# Exploring a nanobody interface with acyl carrier protein

The target is acyl carrier protein from Omnitrophica bacterium.

Target sequence: MGTKEEVVSLICEVFDVKEDEVNMDVSLYDSLGVDSTEMVELRVAINKKLGINLSQGEISNRHTPNQIIEIVEKKKSS

Starting nanobody, numbered sequentially like the target: QVQLVESGGGLVQAGGTLKLSCAASGSISSIILMAWYRQAPGKQRELVASIIDDGGINYADSVKGRFTISKDNAENTLYLRMNSLKPEDTAVYYCKALIIISGRYKRYWGQGTQVTVSS

Predicted structure:
């Protein structure tokens, strides 16, 4: 399973939404109503699932899913 | 299956202190994050504080220095000690848990406990 599929799956699971509700080019805040503090939940889930170490603030609710995927991909390459 | 039960809310005067508790039961070994959220009437729910399974803690700026989150791992109870309470802290406070079971993530909420801070 690629990074895109894993990140989208985690967004769906953590925020209890369906994949067709995830707009890849709209921020999590604007599309799903995710507030900035709820992003800690997604960050922890990504770190645990993918075995990486995103720091606080590396992803935000103003990021789109595509932007988060890019950040995660860069972190996996580090 | 996780149940979360909050307690410790009430009416307190400004400048006062309250300690909230959230007792977790069920599949508690799968919890990777616990948090306190609050929601005032007519406002969006906001995170107050969170603690992750490795001990990392996060606070909202509005409560930093006044509130302390802690967890008793032996009792699986989450606490929020709230000092120097202000009327703007008035809200229903909710406990949340994020769990992982068999590679799937699930979230659970408690019923909430009312905190009212009078001037």
């Amino acid at each position: 399973m690629g990074t895109k599929e894993e990140v989208v799956s985690l967004i769906c699971e953590v925020f209890d939404v369906k994949e067709d509700e995830v707009n890849m080019d709209v921020s999590l805040y604007d599309s799903l109503g995710v507030d900035s503090t709820e992003m800690v939940e997604l960050r922890v889930a990504i770190n645990k699932k993918l075995g990486i170490n995103l720091s606080q603030g590396e992803i935000s609710n103003r990021h789109t899913p595509n932007q988060i995927i890019e950040i995660v991909e860069k972190k996996k390459s580090s | 299956q996780v149940q979360l039960v909050e307690s410790g809310g009430g009416l307190v005067q400004a400048g006062g202190t309250l300690k909230l508790s959230c007792a977790a039961s069920g599949s508690i070994s799968s919890i990777i994050l616990m948090a306190w959220y609050r929601q005032a009437p007519g406002k969006q729910r906001e995170l107050v504080a969170s603690i992750i399974d490795d001990g990392g803690i996060n606070y909202a700026d509005s409560v930093k220095g006044r509130f302390t989150i802690s967890k008793d791992n032996a009792e699986n109870t989450l606490y929020l000690r709230m000092n120097s309470l202000k009327p703007e802290d008035t809200a229903v406070y909710y406990c949340k848990a994020l769990i992982i079971i068999s590679g799937r993530y699930k979230r659970y909420w408690g019923q909430g406990t009312q905190v009212t801070v009078s001037s």

All structures and outcomes here come from computed predictions of the interface, not from measured affinities.

## Positions in CDR3 and CDR1

What does arginine in place of the binder's Tyr105 do? The starting design has no reliable pose, so the contacts of this CDR3 tyrosine are unknown. The change is predicted to weaken binding. The variant's pose is also uncertain, leaving no structural explanation.

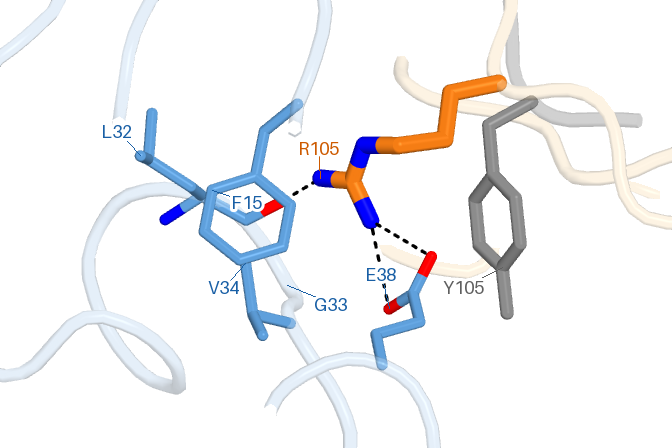
Arginine in place of Tyr105 near target Phe15, Leu32 and Glu38, with the earlier binder overlaid on the new pose (old side chain gray, new orange, target blue). Only one of the repeated predictions is pictured each time, with dashes for its possible hydrogen bonds; a bond that most other predictions lack is treated as absent in the text.

How does glutamate in place of Leu33 fare? This binder leucine, in CDR1, has no established partners either. Binding is predicted to weaken. No dependable pose emerges, though adding negative charge may be unhelpful against such an acidic target.

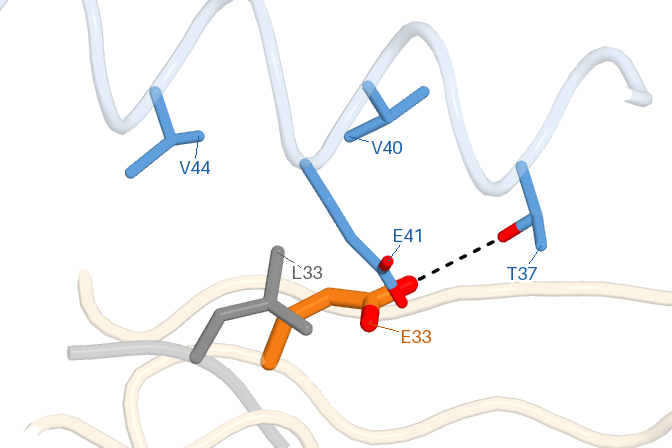
Glutamate in place of Leu33, with target Thr37, Val40, Glu41 and Val44.

What about glutamate in place of Arg107, a binder CDR3 residue whose contacts are likewise unresolved? Reversing the charge is predicted to weaken binding. The pose remains doubtful, so repulsion from the target's acidic residues is only a guess.

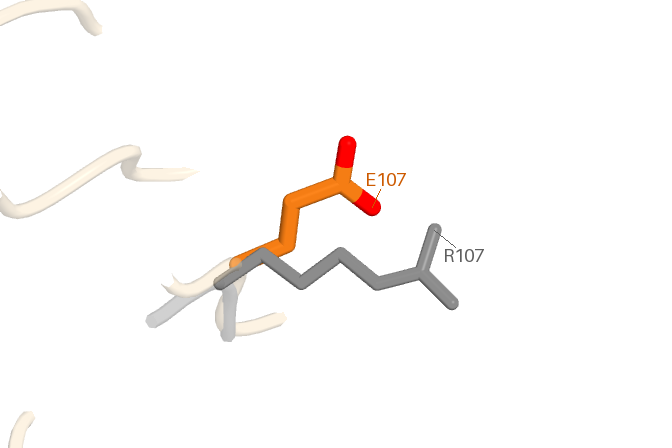
Glutamate in place of Arg107, with the earlier binder overlaid on the new pose and no target residue near enough to draw.

What follows from proline in place of Gly103? This glycine in the binder's CDR3 cannot yet be located against the target. The variant is predicted to weaken binding. Proline might restrict a bend the loop needs, but no trustworthy pose supports that idea.

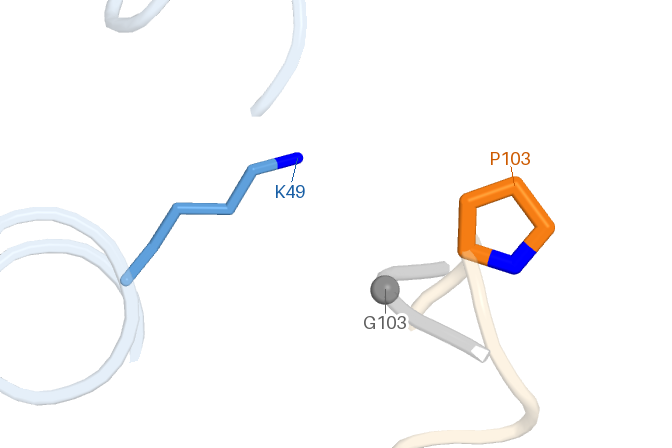
Proline in place of Gly103, with target Lys49.

How does tyrosine in place of Arg104 compare? The binder's arginine, next along CDR3, also has no known contacts. Predicted binding stays about the same, and the pose is still unsettled. The starting sequence remains the working design.

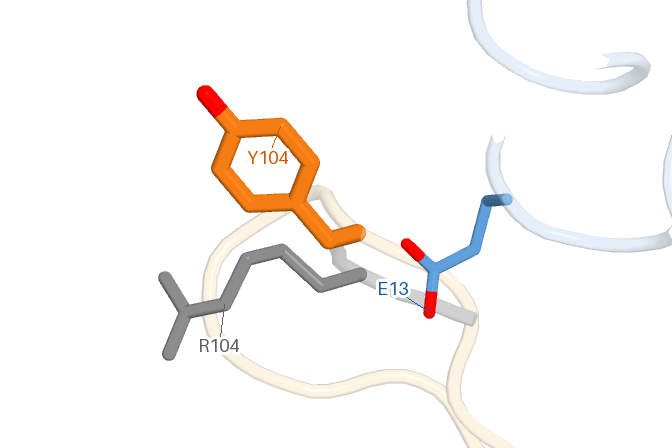
Tyrosine in place of Arg104, with target Glu13.

And lysine in place of Arg104, the same unplaced residue? This change is predicted to strengthen binding and enters the working design. A credible pose appears, with Lys104 resting against the target's Glu13. Lysine's slimmer tip may fit better here than arginine's or a tyrosine ring; charge alone cannot explain it, since arginine is positive too.

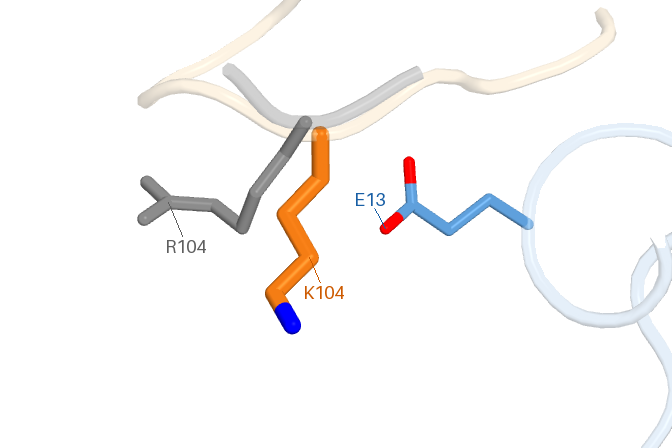
Lysine in place of Arg104, with target Glu13.

What happens with tryptophan in place of Tyr105? The binder's tyrosine now lies against target Leu10, Glu13, Val14 and Ala45, and its backbone hydrogen-bonds to Glu13. The swap is predicted to weaken binding. Tryptophan retains only Ala45, and the binder's Lys104 loses Glu13, although its Asn58 gains a hydrogen bond to target Gln56. The larger ring probably fits poorly between these helices.

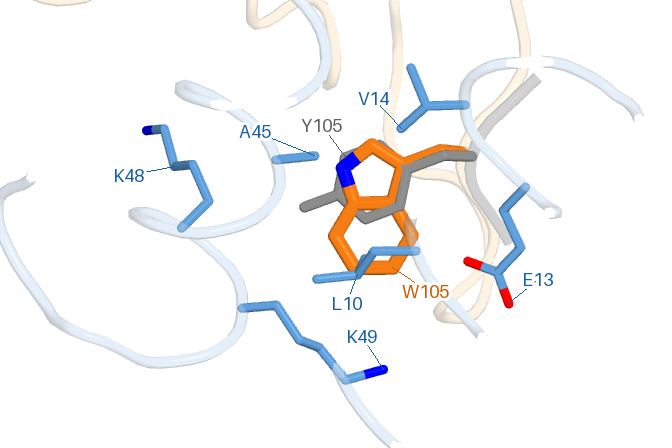
Tryptophan in place of Tyr105, with target Leu10, Glu13, Val14 and Ala45.

What comes of asparagine in place of Arg107? The binder's arginine touches target Val14 and Phe15, hydrogen-bonds to the Val14 backbone and forms a salt bridge with Glu38. Asparagine is predicted to strengthen binding, so it joins Lys104 in the working design.

Asn107 hydrogen-bonds to target Asp16 and the backbone of Glu13 and Val14. Binder Tyr37, Gly103 and Tyr105 gain hydrogen bonds to target Glu38, Lys49 and Ala45, respectively, while binder Ile32, Leu33 and Lys96 lose some packing. The short amide may let the loop settle more favorably, outweighing the lost salt bridge.

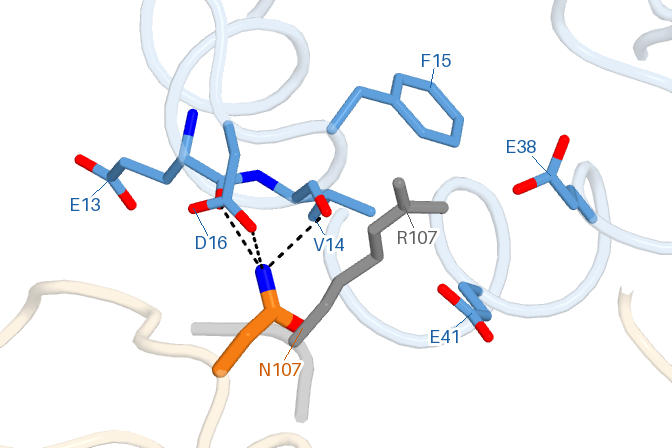
Asparagine in place of Arg107, with target Glu13, Val14, Asp16 and Glu38.

## Around the target helix bearing Glu41

What is the effect of tyrosine in place of Ala35? This alanine in the binder's CDR1 only grazes target Glu41. The change is predicted to weaken binding greatly. Tyrosine packs against Glu41 and hydrogen-bonds to it, but the pose shifts. Despite other new contacts, binder Tyr37 loses its hydrogen bonds to target Glu38 and Glu41, and binder Leu47 leaves target Thr37. The ring seems to push the framework out of position.

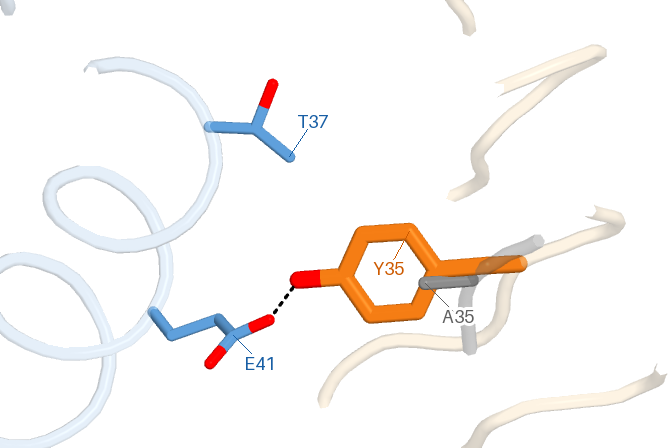
Tyrosine in place of Ala35, with target Thr37 and Glu41.

How does isoleucine in place of Leu33 perform? The binder's leucine currently leans on target Glu41. The variant is predicted to strengthen binding and becomes the working design. Ile33 keeps that contact and adds target Val44. Branching closer to the backbone probably suits this nonpolar patch, which would also be a poor home for the glutamate tried earlier.

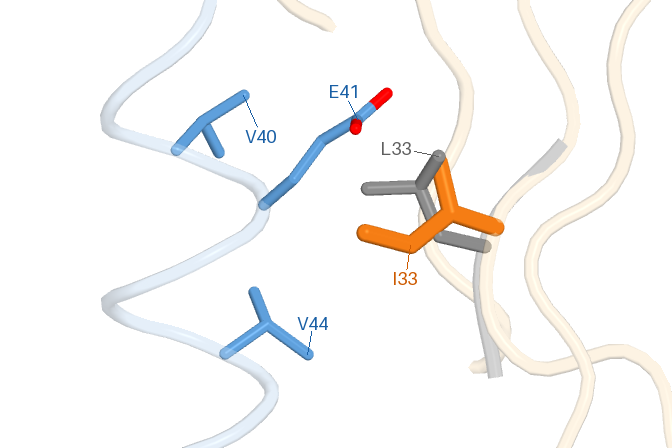
Isoleucine in place of Leu33, with target Val40, Glu41 and Val44.

What does phenylalanine in place of Leu98 bring? This leucine in the binder's CDR3 makes only glancing contact with target Glu41. Binding is predicted to weaken sharply. The ring reaches target Val14 and Glu41, but the pose moves and the binder trades partners: Ile32 loses target Lys48, Ile33 loses Val44 and Tyr37 loses its hydrogen bond to Glu38. Their replacement contacts apparently do not compensate, suggesting too little room for a ring.

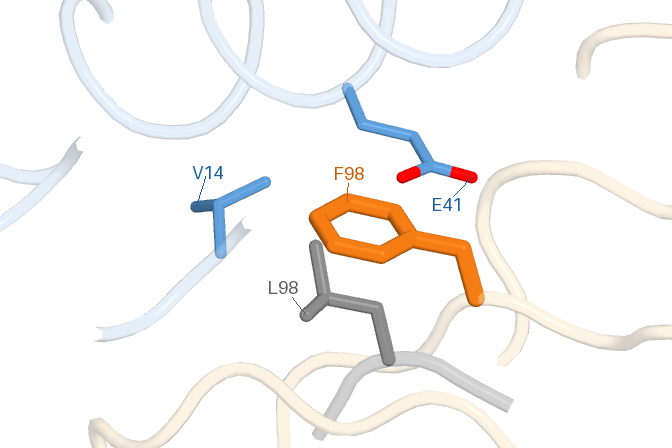
Phenylalanine in place of Leu98, with target Val14 and Glu41.

What about tyrosine in place of Ile32, a binder CDR1 residue that rests on target Lys48? This is predicted to weaken binding substantially. Tyrosine keeps Lys48, packs against target Val44 and hydrogen-bonds to its backbone, while binder Ile100 also reaches Lys48. These added contacts do not explain the decline.

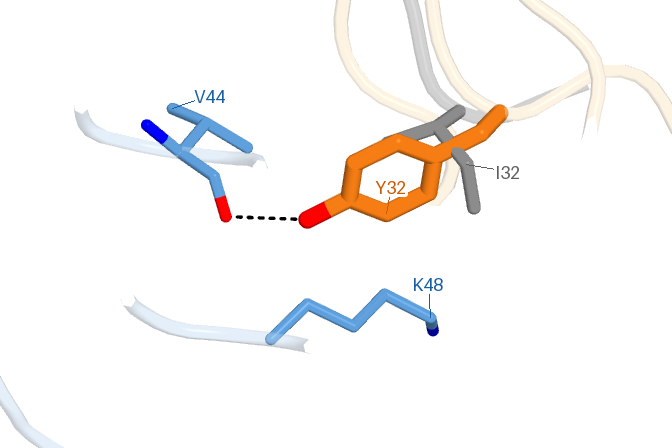
Tyrosine in place of Ile32, with target Val44 and Lys48.

How does lysine in place of Leu98 turn out? Again, the binder's leucine just brushes target Glu41. The variant is predicted to weaken binding by a wide margin. The nanobody adopts a different pose, where lysine forms a salt bridge with target Glu38 and a hydrogen bond to the backbone of target Leu32. Together with phenylalanine, this suggests that the working pose tolerates neither extra bulk nor a long charged chain here.

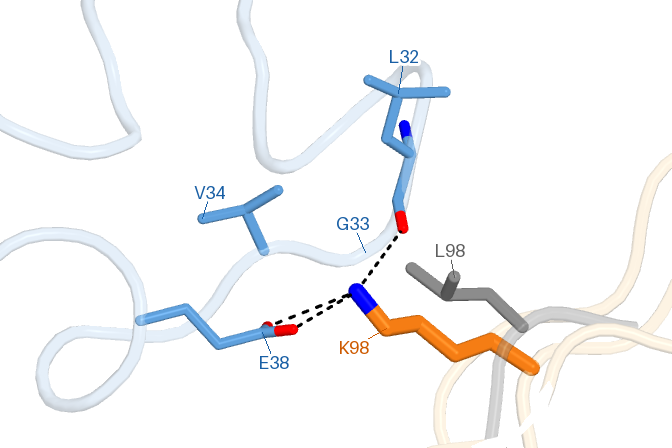
Lysine in place of Leu98 near target Leu32 and Glu38, with the earlier binder overlaid on the new pose.

## Across the three CDRs

What happens with glutamine in place of Asn58? This asparagine in the binder's CDR2 lightly touches target Thr37 and Val40. The longer amide is predicted to weaken binding. It packs against Val40, a contact that offers no clear reason for the result.

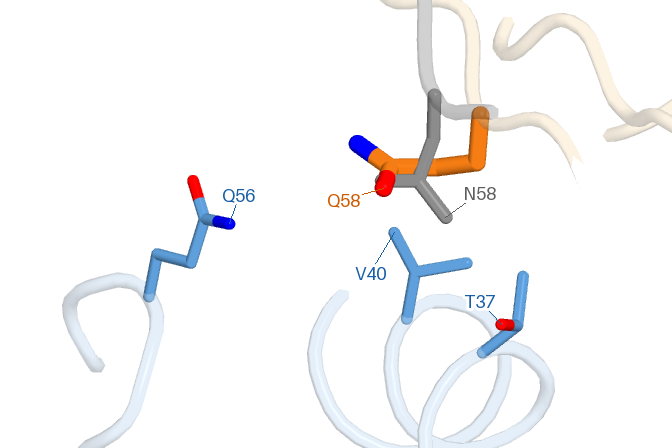
Glutamine in place of Asn58, with target Thr37, Val40 and Gln56.

What follows from tyrosine in place of Lys96? At the base of the binder's CDR3, this lysine forms a salt bridge with target Glu41. The change is predicted to weaken binding severely, and the pose becomes unreliable. The charge pair probably helps anchor the nanobody, though the ring's bulk could also contribute.

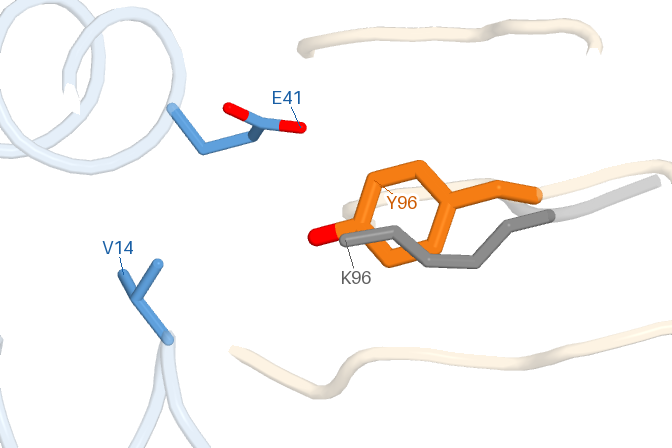
Tyrosine in place of Lys96, with target Val14 and Glu41.

How does leucine in place of Ala35 fare, where the binder's alanine scarcely meets target Glu41? Leucine is predicted to weaken binding. It packs against Glu41, as binder Lys96 now does, but binder Ile33 loses that residue and Tyr37 lets go of target Glu38. As with tyrosine, filling this space seems to disturb the neighbors.

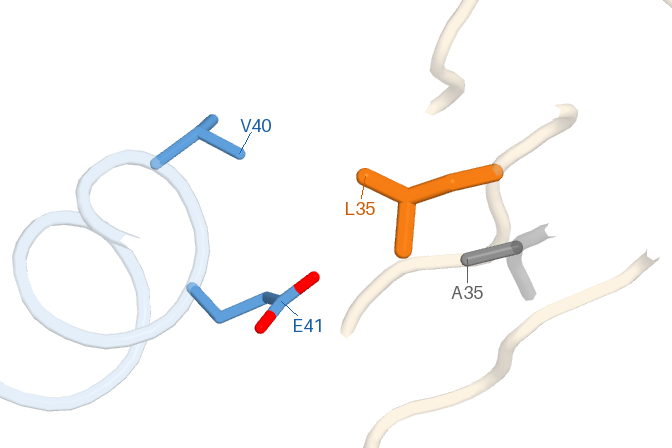
Leucine in place of Ala35, with target Val40 and Glu41.

What does threonine in place of Tyr105 do? The binder's tyrosine packs against target Leu10, Ala45 and Lys49, hydrogen-bonds to the Ala45 backbone and uses its own backbone to bond to Glu13. Binding is predicted to weaken greatly. Threonine engages only Glu13, through packing and hydrogen bonds, while binder Tyr37 loses target Glu38 and binder Lys104 loses Glu13. With arginine and tryptophan also faring worse, tyrosine's particular shape and hydroxyl appear to matter.

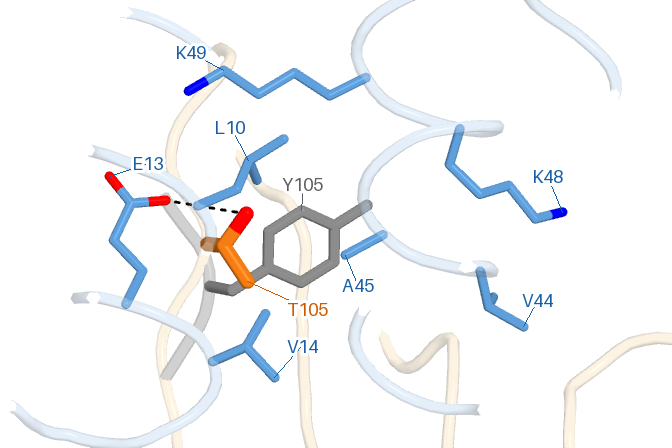
Threonine in place of Tyr105, with target Leu10, Glu13, Ala45 and Lys49.

## The assembled interface

The best design carries lysine in place of Arg104, asparagine in place of Arg107 and isoleucine in place of Leu33. It is predicted to bind far better than the starting nanobody, although confidence in its interface is only moderate.

Final sequence: QVQLVESGGGLVQAGGTLKLSCAASGSISSIIIMAWYRQAPGKQRELVASIIDDGGINYADSVKGRFTISKDNAENTLYLRMNSLKPEDTAVYYCKALIIISGKYKNYWGQGTQVTVSS

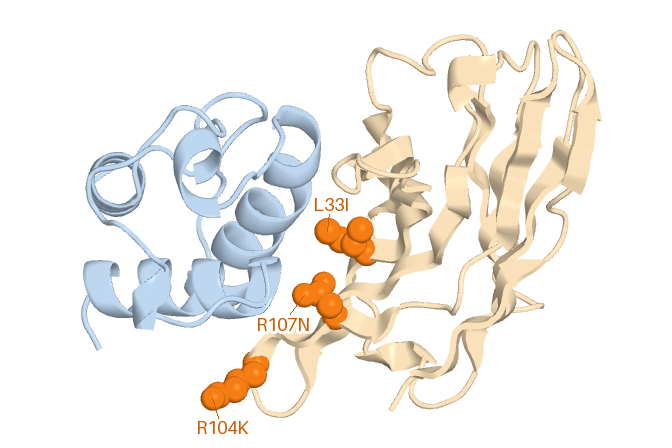
The whole final complex, with the target pale blue, the binder pale orange and the changed side chains as orange spheres.

## What this target wants from a binder

Along the target's Glu38 and Glu41, the predictions favor a positive lysine at binder position 96, paired with Glu41, and framework Tyr37 hydrogen-bonding to both glutamates. Nearby, they favor compact, branched nonpolar side chains: binder Ile33 against target Glu41 and Val44, and Ile32 against Lys48. Binder Leu47 on target Thr37 and Glu38, Ile52 on Val44 and Asp53 paired with Lys48 complete this face, although these three, like Tyr37, were never varied.

Around the target's Glu13, the predictions favor lysine at binder position 104, a short neutral amide at 107 to bond with the target backbone, and tyrosine at 105 to span Leu10, Ala45 and Lys49. Glycine, whose backbone bonds to target Lys49, is preferred over proline at 103.

The predictions disfavor larger side chains at binder positions 32, 35, 58 and 98, glutamate at 33 or 107, and the tested replacements for Lys96 and Tyr105. Above all, they favor a close fit that preserves the neighboring contacts, since a new hydrogen bond or salt bridge often accompanies weaker predicted binding.